# Antibody Fv variants against the thioesterase YbgC

The site on acyl-CoA thioester hydrolase YbgC, from Alphaproteobacteria, posed a mixed chemical problem. It consisted mostly of loops, where tyrosines, a methionine and an isoleucine lay among charged side chains and exposed backbone. An antibody had to cover the nonpolar groups while accommodating the polar ones beside them. All structures and binding effects described here were computed, and none was measured in an experiment.

Target sequence: MTHSHPVRVYYEDTDMAGIVYYANYLKFIERGRSEWVRGLGVDQAQMKATGGGVFAVRRVVADYRAPAVYDDLLEVRTRYLSHSGARLILHQAVLRGAKLLFEAEVTLVCISDAGRPIPLPERLVAEIGKNPPQEAE

Starting Fv: VH: QVQLVQSGAEVKKPGASVKVSCKASGYTSTSHLLNWMRQAPGQGLEWMGWIVPDLGWIKYADKFQGRVTFTLDTSISTAYMELSRLRSDDTAVYYCARQVQINNKDSEYWGQGTLVTVSS VL: DVVMTQSPLSLPVTLGQPASISCRSSQSLVNKDGPSLVHWYLQKPGQSPQLLIYYVSNRASGVPDRFSGSGSGTDFTLKISRVEAEDVGVYYCMQVHKSTLTFGQGTKLEIK

Predicted complex (target, then binder):
Amino acid sequence: MTHSHPVRVYYEDTDMAGIVYYANYLKFIERGRSEWVRGLGVDQAQMKATGGGVFAVRRVVADYRAPAVYDDLLEVRTRYLSHSGARLILHQAVLRGAKLLFEAEVTLVCISDAGRPIPLPERLVAEIGKNPPQEAE
Amino acid sequence: QVQLVQSGAEVKKPGASVKVSCKASGYTSTSHLLNWMRQAPGQGLEWMGWIVPDLGWIKYADKFQGRVTFTLDTSISTAYMELSRLRSDDTAVYYCARQVQINNKDSEYWGQGTLVTVSS
Amino acid sequence: DVVMTQSPLSLPVTLGQPASISCRSSQSLVNKDGPSLVHWYLQKPGQSPQLLIYYVSNRASGVPDRFSGSGSGTDFTLKISRVEAEDVGVYYCMQVHKSTLTFGQGTKLEIK
């Protein structure tokens, strides 16, 4: 279903006025994706070591709704949308309490050491198949 | 490297508006917040507000809410501050300033200032 | 709004001697997981302001190590260990609270 990961905004994430540099939303959601994958029982270091490839972000379609500020406690939500071959599509959102600050559709591609698309790991596909997207449908 | 160049001095009558420009060169990041300040003759610094370029997130100081407008022209890397319904106590030097982070240390670039004189 | 009160407003100093400038906020500026957003500026005669200290105690690029900042809660201090002629000007503290910025009144530093 929807995975949740907390992120505290530290002063290095912000300018001197305490406003998050908007590109840092991408760092926050990357942390959320890493924890989501871990929660599915997928060890990315092991995956790479055994020839199962690595994930690369191919595309992000983002909507920047409101600023996050220094010392905010944010919630990064990650939800599976779909997959096809090497591609994995996720919805990610960043909230402060009930307020939606940022959301994105993220396209990941599993790639080999040579940089070529390769199929998603079988364990990942099996785990996401247990929880098909309900809210996106 | 980063340089902020402001428009020239202006003389205005009470009730008019003024539009001060602030052009950035050598740096085009949209993540850097731009502040507007002013300083009346012989007085201290006063914050007017900030804008996040490209995203249009804006905060106005309460004192100026309703009289000040920040706008952008990203095609020429220029920000604008417009102050309406001018009065004599709006006579001041107006500054834009932008924060950047270099090697994990904050640095801040200020425009040269724009004198706006409001007199009858 | 937070009010920042500087003391003294006028500071005559003998060349080579230390100087200290105080800022007091009308409410606590403590943050749970990081420094207070308190910054210090110097405006030399005829120039735009320049950043000296950010986040209470970090020197901005190019600022000599004779400048230092400290403080917490409501009380913040800028110190100059040995005043030089180039240090003449008006010093401002500035705070950020709820994305709103406030300057102190300024402290004019002069050589006696």

Residues were numbered sequentially along each chain, without an antibody numbering scheme. Each step made one mutation in the current lead, initially the starting Fv, and was compared with that lead.

## Light-chain S99→R

Light-chain S99→R, in CDR-L3, left predicted binding about the same. The serine had only grazed target A17, I19 and V69. Arginine lay against I19 and V69 but brought its positive charge near target R96, so repulsion may have offset the extra packing. The serine was retained.

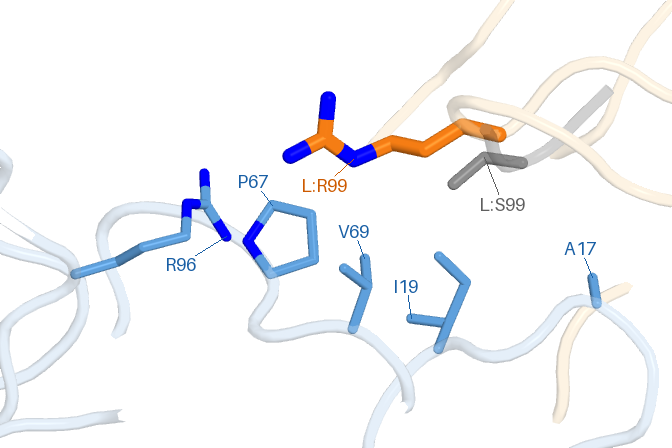
Light-chain S99→R is shown with the old side chain in gray, the new one in orange, and target A17, I19, P67, V69 and R96 in blue. Only one of the repeated predictions is pictured each time, with dashes for its possible hydrogen bonds; only those that persist from model to model count as bonds in the text.

## Heavy-chain Q99→N

Heavy-chain Q99→N, in CDR-H3, came out level with the current lead in the prediction. Both amides rested against target M16. Heavy-chain H32 gained contact with target D15 and I19, while heavy-chain S31 lost target Y22, apparently an even trade. The mutation was not carried forward.

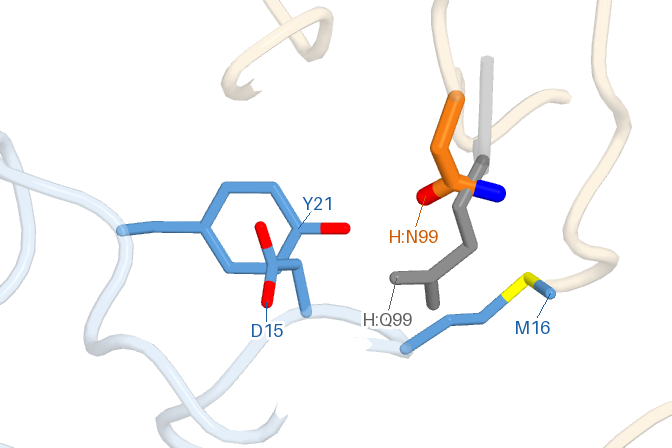
Heavy-chain Q99→N is shown with target D15, M16 and Y21.

## Heavy-chain W50→L

Heavy-chain W50→L, in CDR-H2, was predicted to impair binding. The tryptophan had covered target I19, and a smaller leucine may have been unable to replace that broad nonpolar face. The variant could not be placed reliably on the target, so its contacts were unknown. The tryptophan stayed.

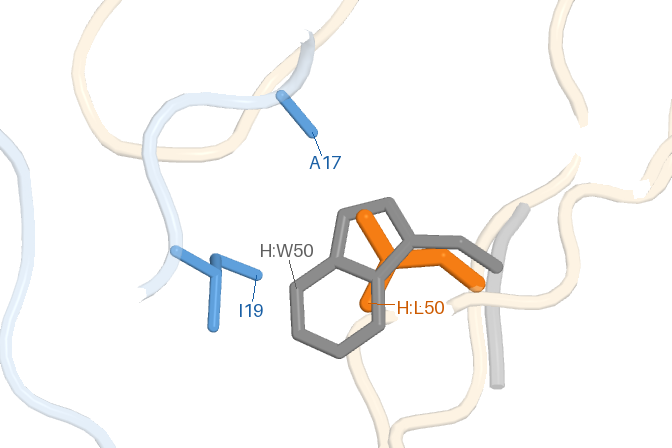
Heavy-chain W50→L appears beside target A17 and I19.

## Heavy-chain W57→P

Heavy-chain W57→P, also in CDR-H2, underperformed in silico and was dropped. The indole ring had spanned target Y64, R65, A66 and P67, whereas the proline variant gave no dependable model of the complex. Proline probably sacrificed much of that coverage, and its constrained backbone may also have distorted the loop.

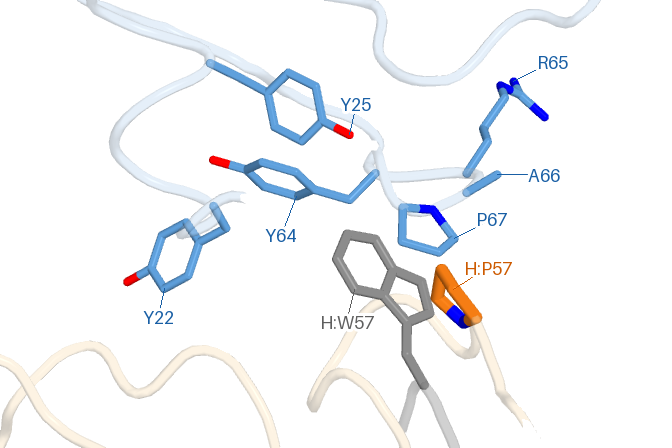
Heavy-chain W57→P is drawn with target Y22, Y25, Y64, R65, A66 and P67.

## Light-chain P35→G

With light-chain P35→G, in CDR-L1, the design came out ahead in the prediction. Proline had leaned on target Y11 and made a backbone hydrogen bond to target Y70, whereas glycine merely brushed Y70.

The gains lay in neighbouring residues. Light-chain N31 and K32 now met target D71, and light-chain D33 hydrogen-bonded to target Y70, although light-chain Y55 lost its bond to the backbone of target D15. Glycine's conformational freedom plausibly let the loop settle into a better fit. This variant became the current lead.

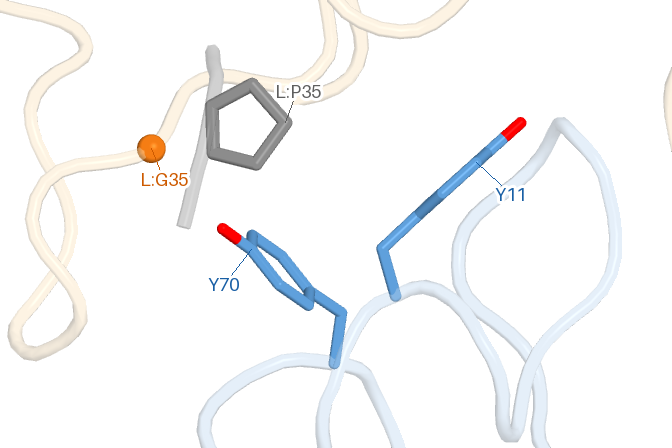
Light-chain P35→G is shown with target Y11 and Y70.

## Light-chain D33→N

Light-chain D33→N, in CDR-L1, came out behind in the prediction. Aspartate had contacted target Y10 and Y70 and hydrogen-bonded to the latter, despite lying near the like charge of target D71. Asparagine removed that charge but kept only the Y10 contact. Light-chain Y55 also left target Y70 and bonded to the target backbone instead. Engaging Y70 seemed to matter more than relieving the repulsion, and the aspartate stayed.

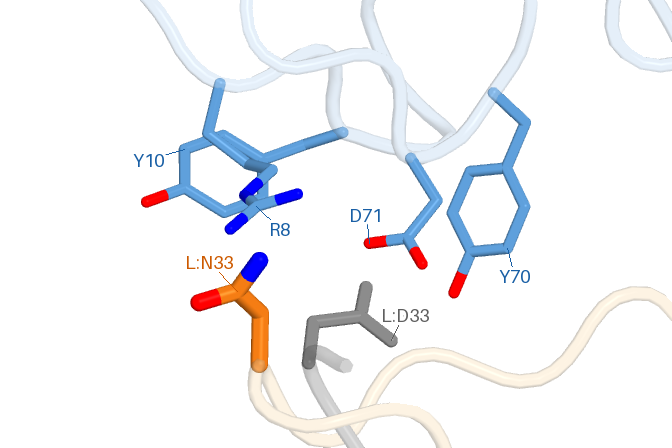
Light-chain D33→N appears with target R8, Y10, Y70 and D71.

## Light-chain Y54→E

The framework mutation light-chain Y54→E was predicted to impair binding severely. Tyrosine had nestled against target Y11 and M16, while glutamate scarcely reached M16. Light-chain Y55 also lost its hold on target Y70, and heavy-chain L33 lost target A17. A carboxylate was probably a poor substitute for a ring beside these largely nonpolar groups. The current lead was unchanged.

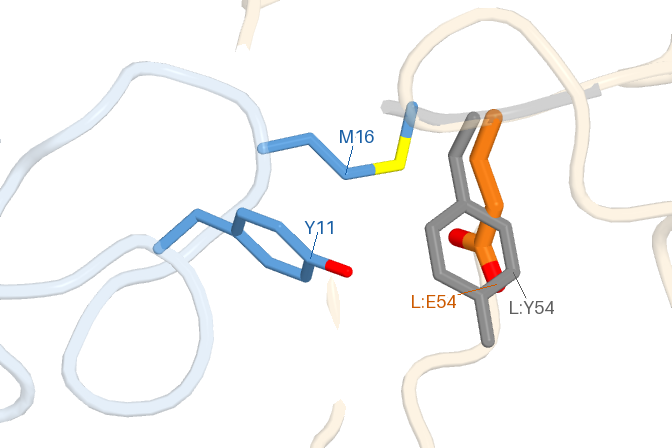
Light-chain Y54→E is drawn beside target Y11 and M16.

## Heavy-chain E108→F

The variant carrying heavy-chain E108→F, in CDR-H3, underperformed in silico and was set aside. Glutamate had made only marginal contact with target M16, and phenylalanine found no consistent partner on the target. The contacts did not explain the result.

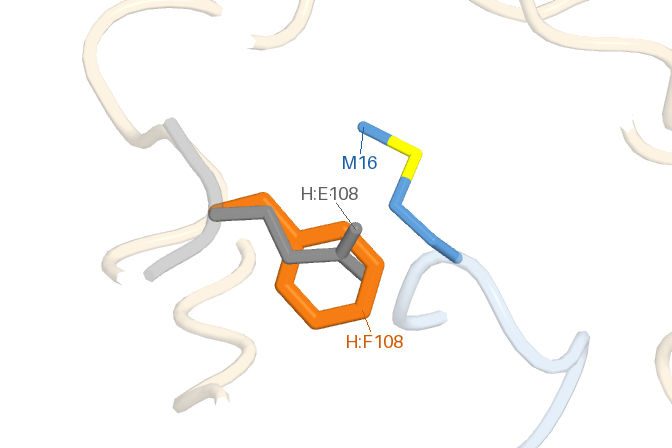
Heavy-chain E108→F is shown with target M16.

## Heavy-chain L55→D

Heavy-chain L55→D, in CDR-H2, fell behind the current lead in the prediction. Leucine had sat against target Y64, whereas aspartate only skimmed Y64 and R65 and formed no salt bridge with the arginine. Heavy-chain Q99 gained a hydrogen bond to target Y21, but this apparently did not repay the lost nonpolar packing. The leucine was kept.

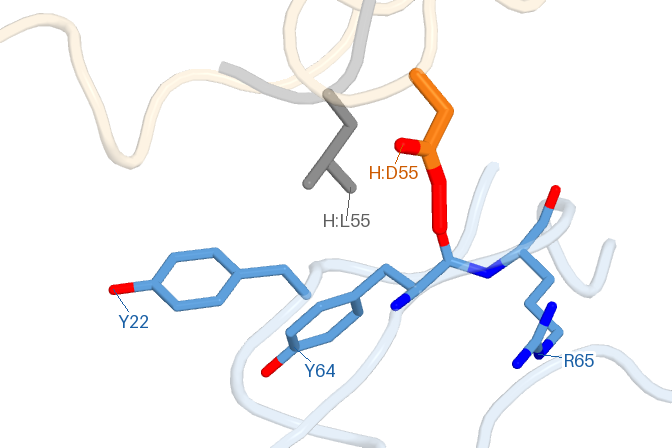
Heavy-chain L55→D appears with target Y22, Y64 and R65.

## Light-chain Y55→K

Light-chain Y55→K, in CDR-L2, came out far behind in the prediction. Tyrosine had bridged target Y11 and Y70 and hydrogen-bonded to Y70. Lysine still touched Y11 and bonded to the backbone of target Y11 and T14, but it gave up Y70.

Light-chain N31 gained a bond to target Y70, while light-chain K32 lost target D71 and heavy-chain L33 lost target D15. The new hydrogen bonds seemed a poor exchange for a ring that engaged both target tyrosines. The mutation was discarded.

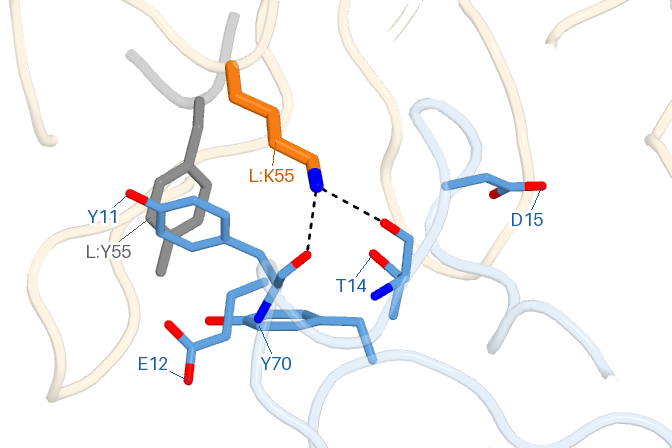
Light-chain Y55→K is drawn with target Y11, E12, T14, D15 and Y70.

## Light-chain S36→D

Light-chain S36→D, in CDR-L1, underperformed by a wide margin in silico and was not kept. Both residues had only glancing contact with target Y70, so direct contacts did not account for the drop. Elsewhere, light-chain Y55 traded its hydrogen bond to target Y70 for bonds to the backbone of target Y11, T14 and D15. Light-chain K32 and D33 were also no longer close to the like charges of target R8 and D71, respectively. The loop may have shifted at a cost greater than that relief.

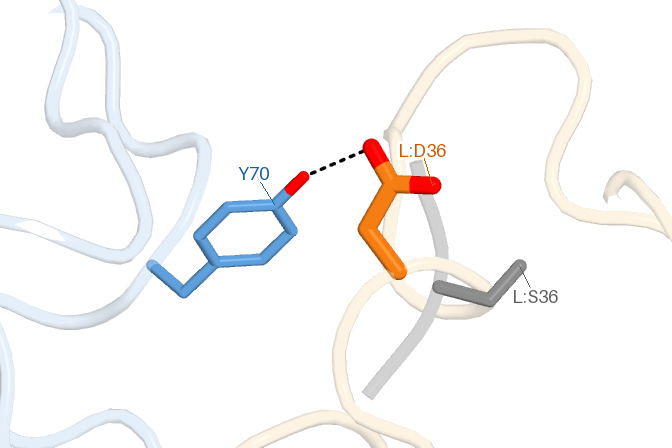
Light-chain S36→D is shown beside target Y70.

## Heavy-chain Q101→K

Heavy-chain Q101→K, in CDR-H3, was predicted to improve binding. Glutamine had had no persistent contact with the target, while lysine lightly touched target E12, T14 and Y21. Attraction to the acidic E12 may have helped, though such faint contacts left the reason uncertain. The mutation joined light-chain P35→G in the current lead.

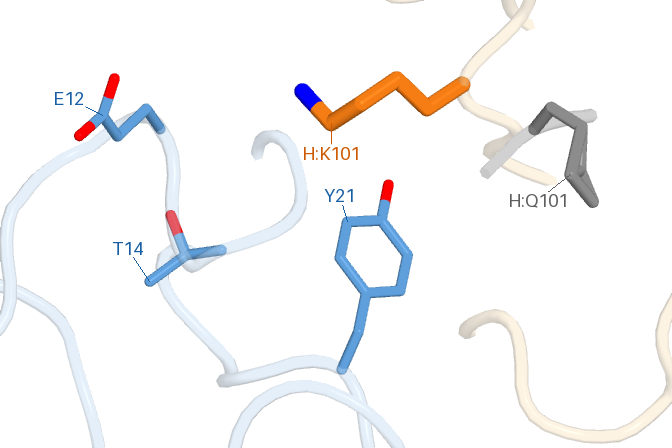
Heavy-chain Q101→K appears with target E12, T14 and Y21.

## Light-chain K32→S

Light-chain K32→S, in CDR-L1, outperformed the current lead in silico and was carried forward. Lysine had rested against target D71 and made a backbone hydrogen bond with it, but its charge lay near target R8. Serine preserved the backbone bond and added a side-chain hydrogen bond to D71. The gain could have come from that bond, from removing the repulsion, or from both.

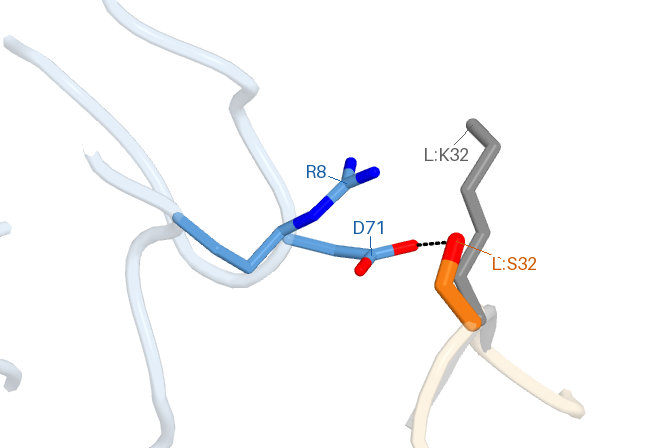
Light-chain K32→S is drawn with target R8 and D71.

## Heavy-chain D106→W

Heavy-chain D106→W, in CDR-H3, was predicted to impair binding. Aspartate had hydrogen-bonded to target Y11 and touched M16. Tryptophan spread over target T14, D15 and M16 and bonded to the T14 backbone, but lost the bond to Y11. Heavy-chain W57 gained contact with target Y25, while light-chain Y55 lost its packing against target Y70. The wider coverage apparently did not compensate for disturbing the contacts with Y11 and Y70, and the aspartate remained.

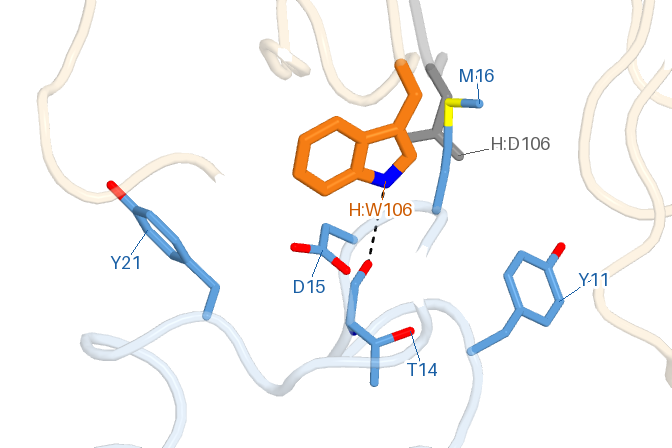
Heavy-chain D106→W is shown with target Y11, T14, D15, M16 and Y21.

## Light-chain L37→F

With light-chain L37→F, in CDR-L1, the design came out behind in the prediction. Leucine had fitted against target Y11 and Y70, and phenylalanine kept both while also reaching target M16 and G18. However, light-chain N31 lost contact with target D71, light-chain S32 lost its backbone bond to D71, and light-chain Y55 lost its bond to target Y70. The larger ring probably displaced its neighbours. The leucine was retained.

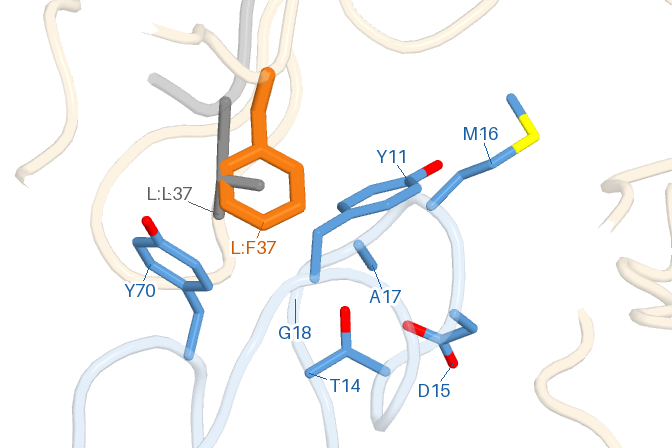
Light-chain L37→F appears with target Y11, M16, G18, Y70 and nearby residues.

## Light-chain P35→G and K32→S with heavy-chain Q101→K

The best design of the series combined these mutations. It came out far ahead of the starting Fv in the prediction, and its interface was modelled with confidence.

Final Fv: VH: QVQLVQSGAEVKKPGASVKVSCKASGYTSTSHLLNWMRQAPGQGLEWMGWIVPDLGWIKYADKFQGRVTFTLDTSISTAYMELSRLRSDDTAVYYCARQVKINNKDSEYWGQGTLVTVSS VL: DVVMTQSPLSLPVTLGQPASISCRSSQSLVNSDGGSLVHWYLQKPGQSPQLLIYYVSNRASGVPDRFSGSGSGTDFTLKISRVEAEDVGVYYCMQVHKSTLTFGQGTKLEIK

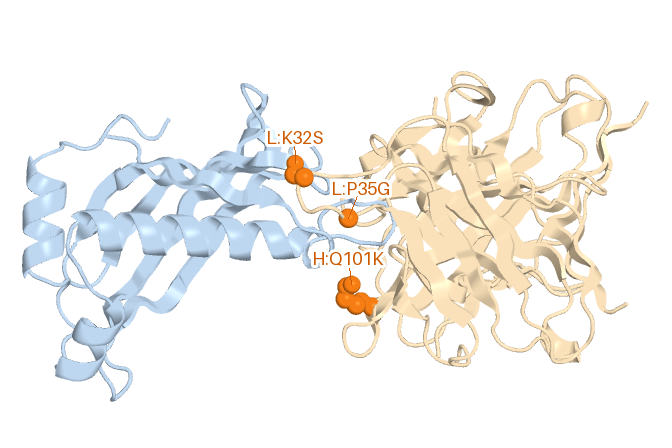
The whole final complex is shown with the target in pale blue, the Fv in pale orange, and the side chains that differ from the start as orange spheres.

## What the predictions favored at this site

The predictions favored aromatic and aliphatic side chains over the target's nonpolar groups. Heavy-chain W50 covered target I19, heavy-chain L55 met target Y64, and heavy-chain W57 spanned target Y64 to P67. Light-chain Y54, Y55 and L37 together engaged target Y11, M16 and Y70, with leucine preferred to a larger ring at position 37.

Around this packing, the favored design had hydrogen bonds from light-chain D33 and Y55 to target Y70, from heavy-chain D106 to target Y11, and from light-chain H39 and heavy-chain Q99 to the backbone of target M16. The predictions also preferred flexible glycine at light-chain 35, small neutral serine at light-chain 32 beside target R8 and D71, and lysine at heavy-chain 101.

The mutations to avoid most, by prediction, were glutamate at light-chain 54, lysine at light-chain 55 and aspartate at light-chain 36. Smaller replacements for heavy-chain W50 and W57, aspartate at heavy-chain 55, and bulky rings at heavy-chain 106 and 108 were also disfavored. Extra contacts did not improve predicted binding when they came with a loosened hold of light-chain Y55 on target Y70.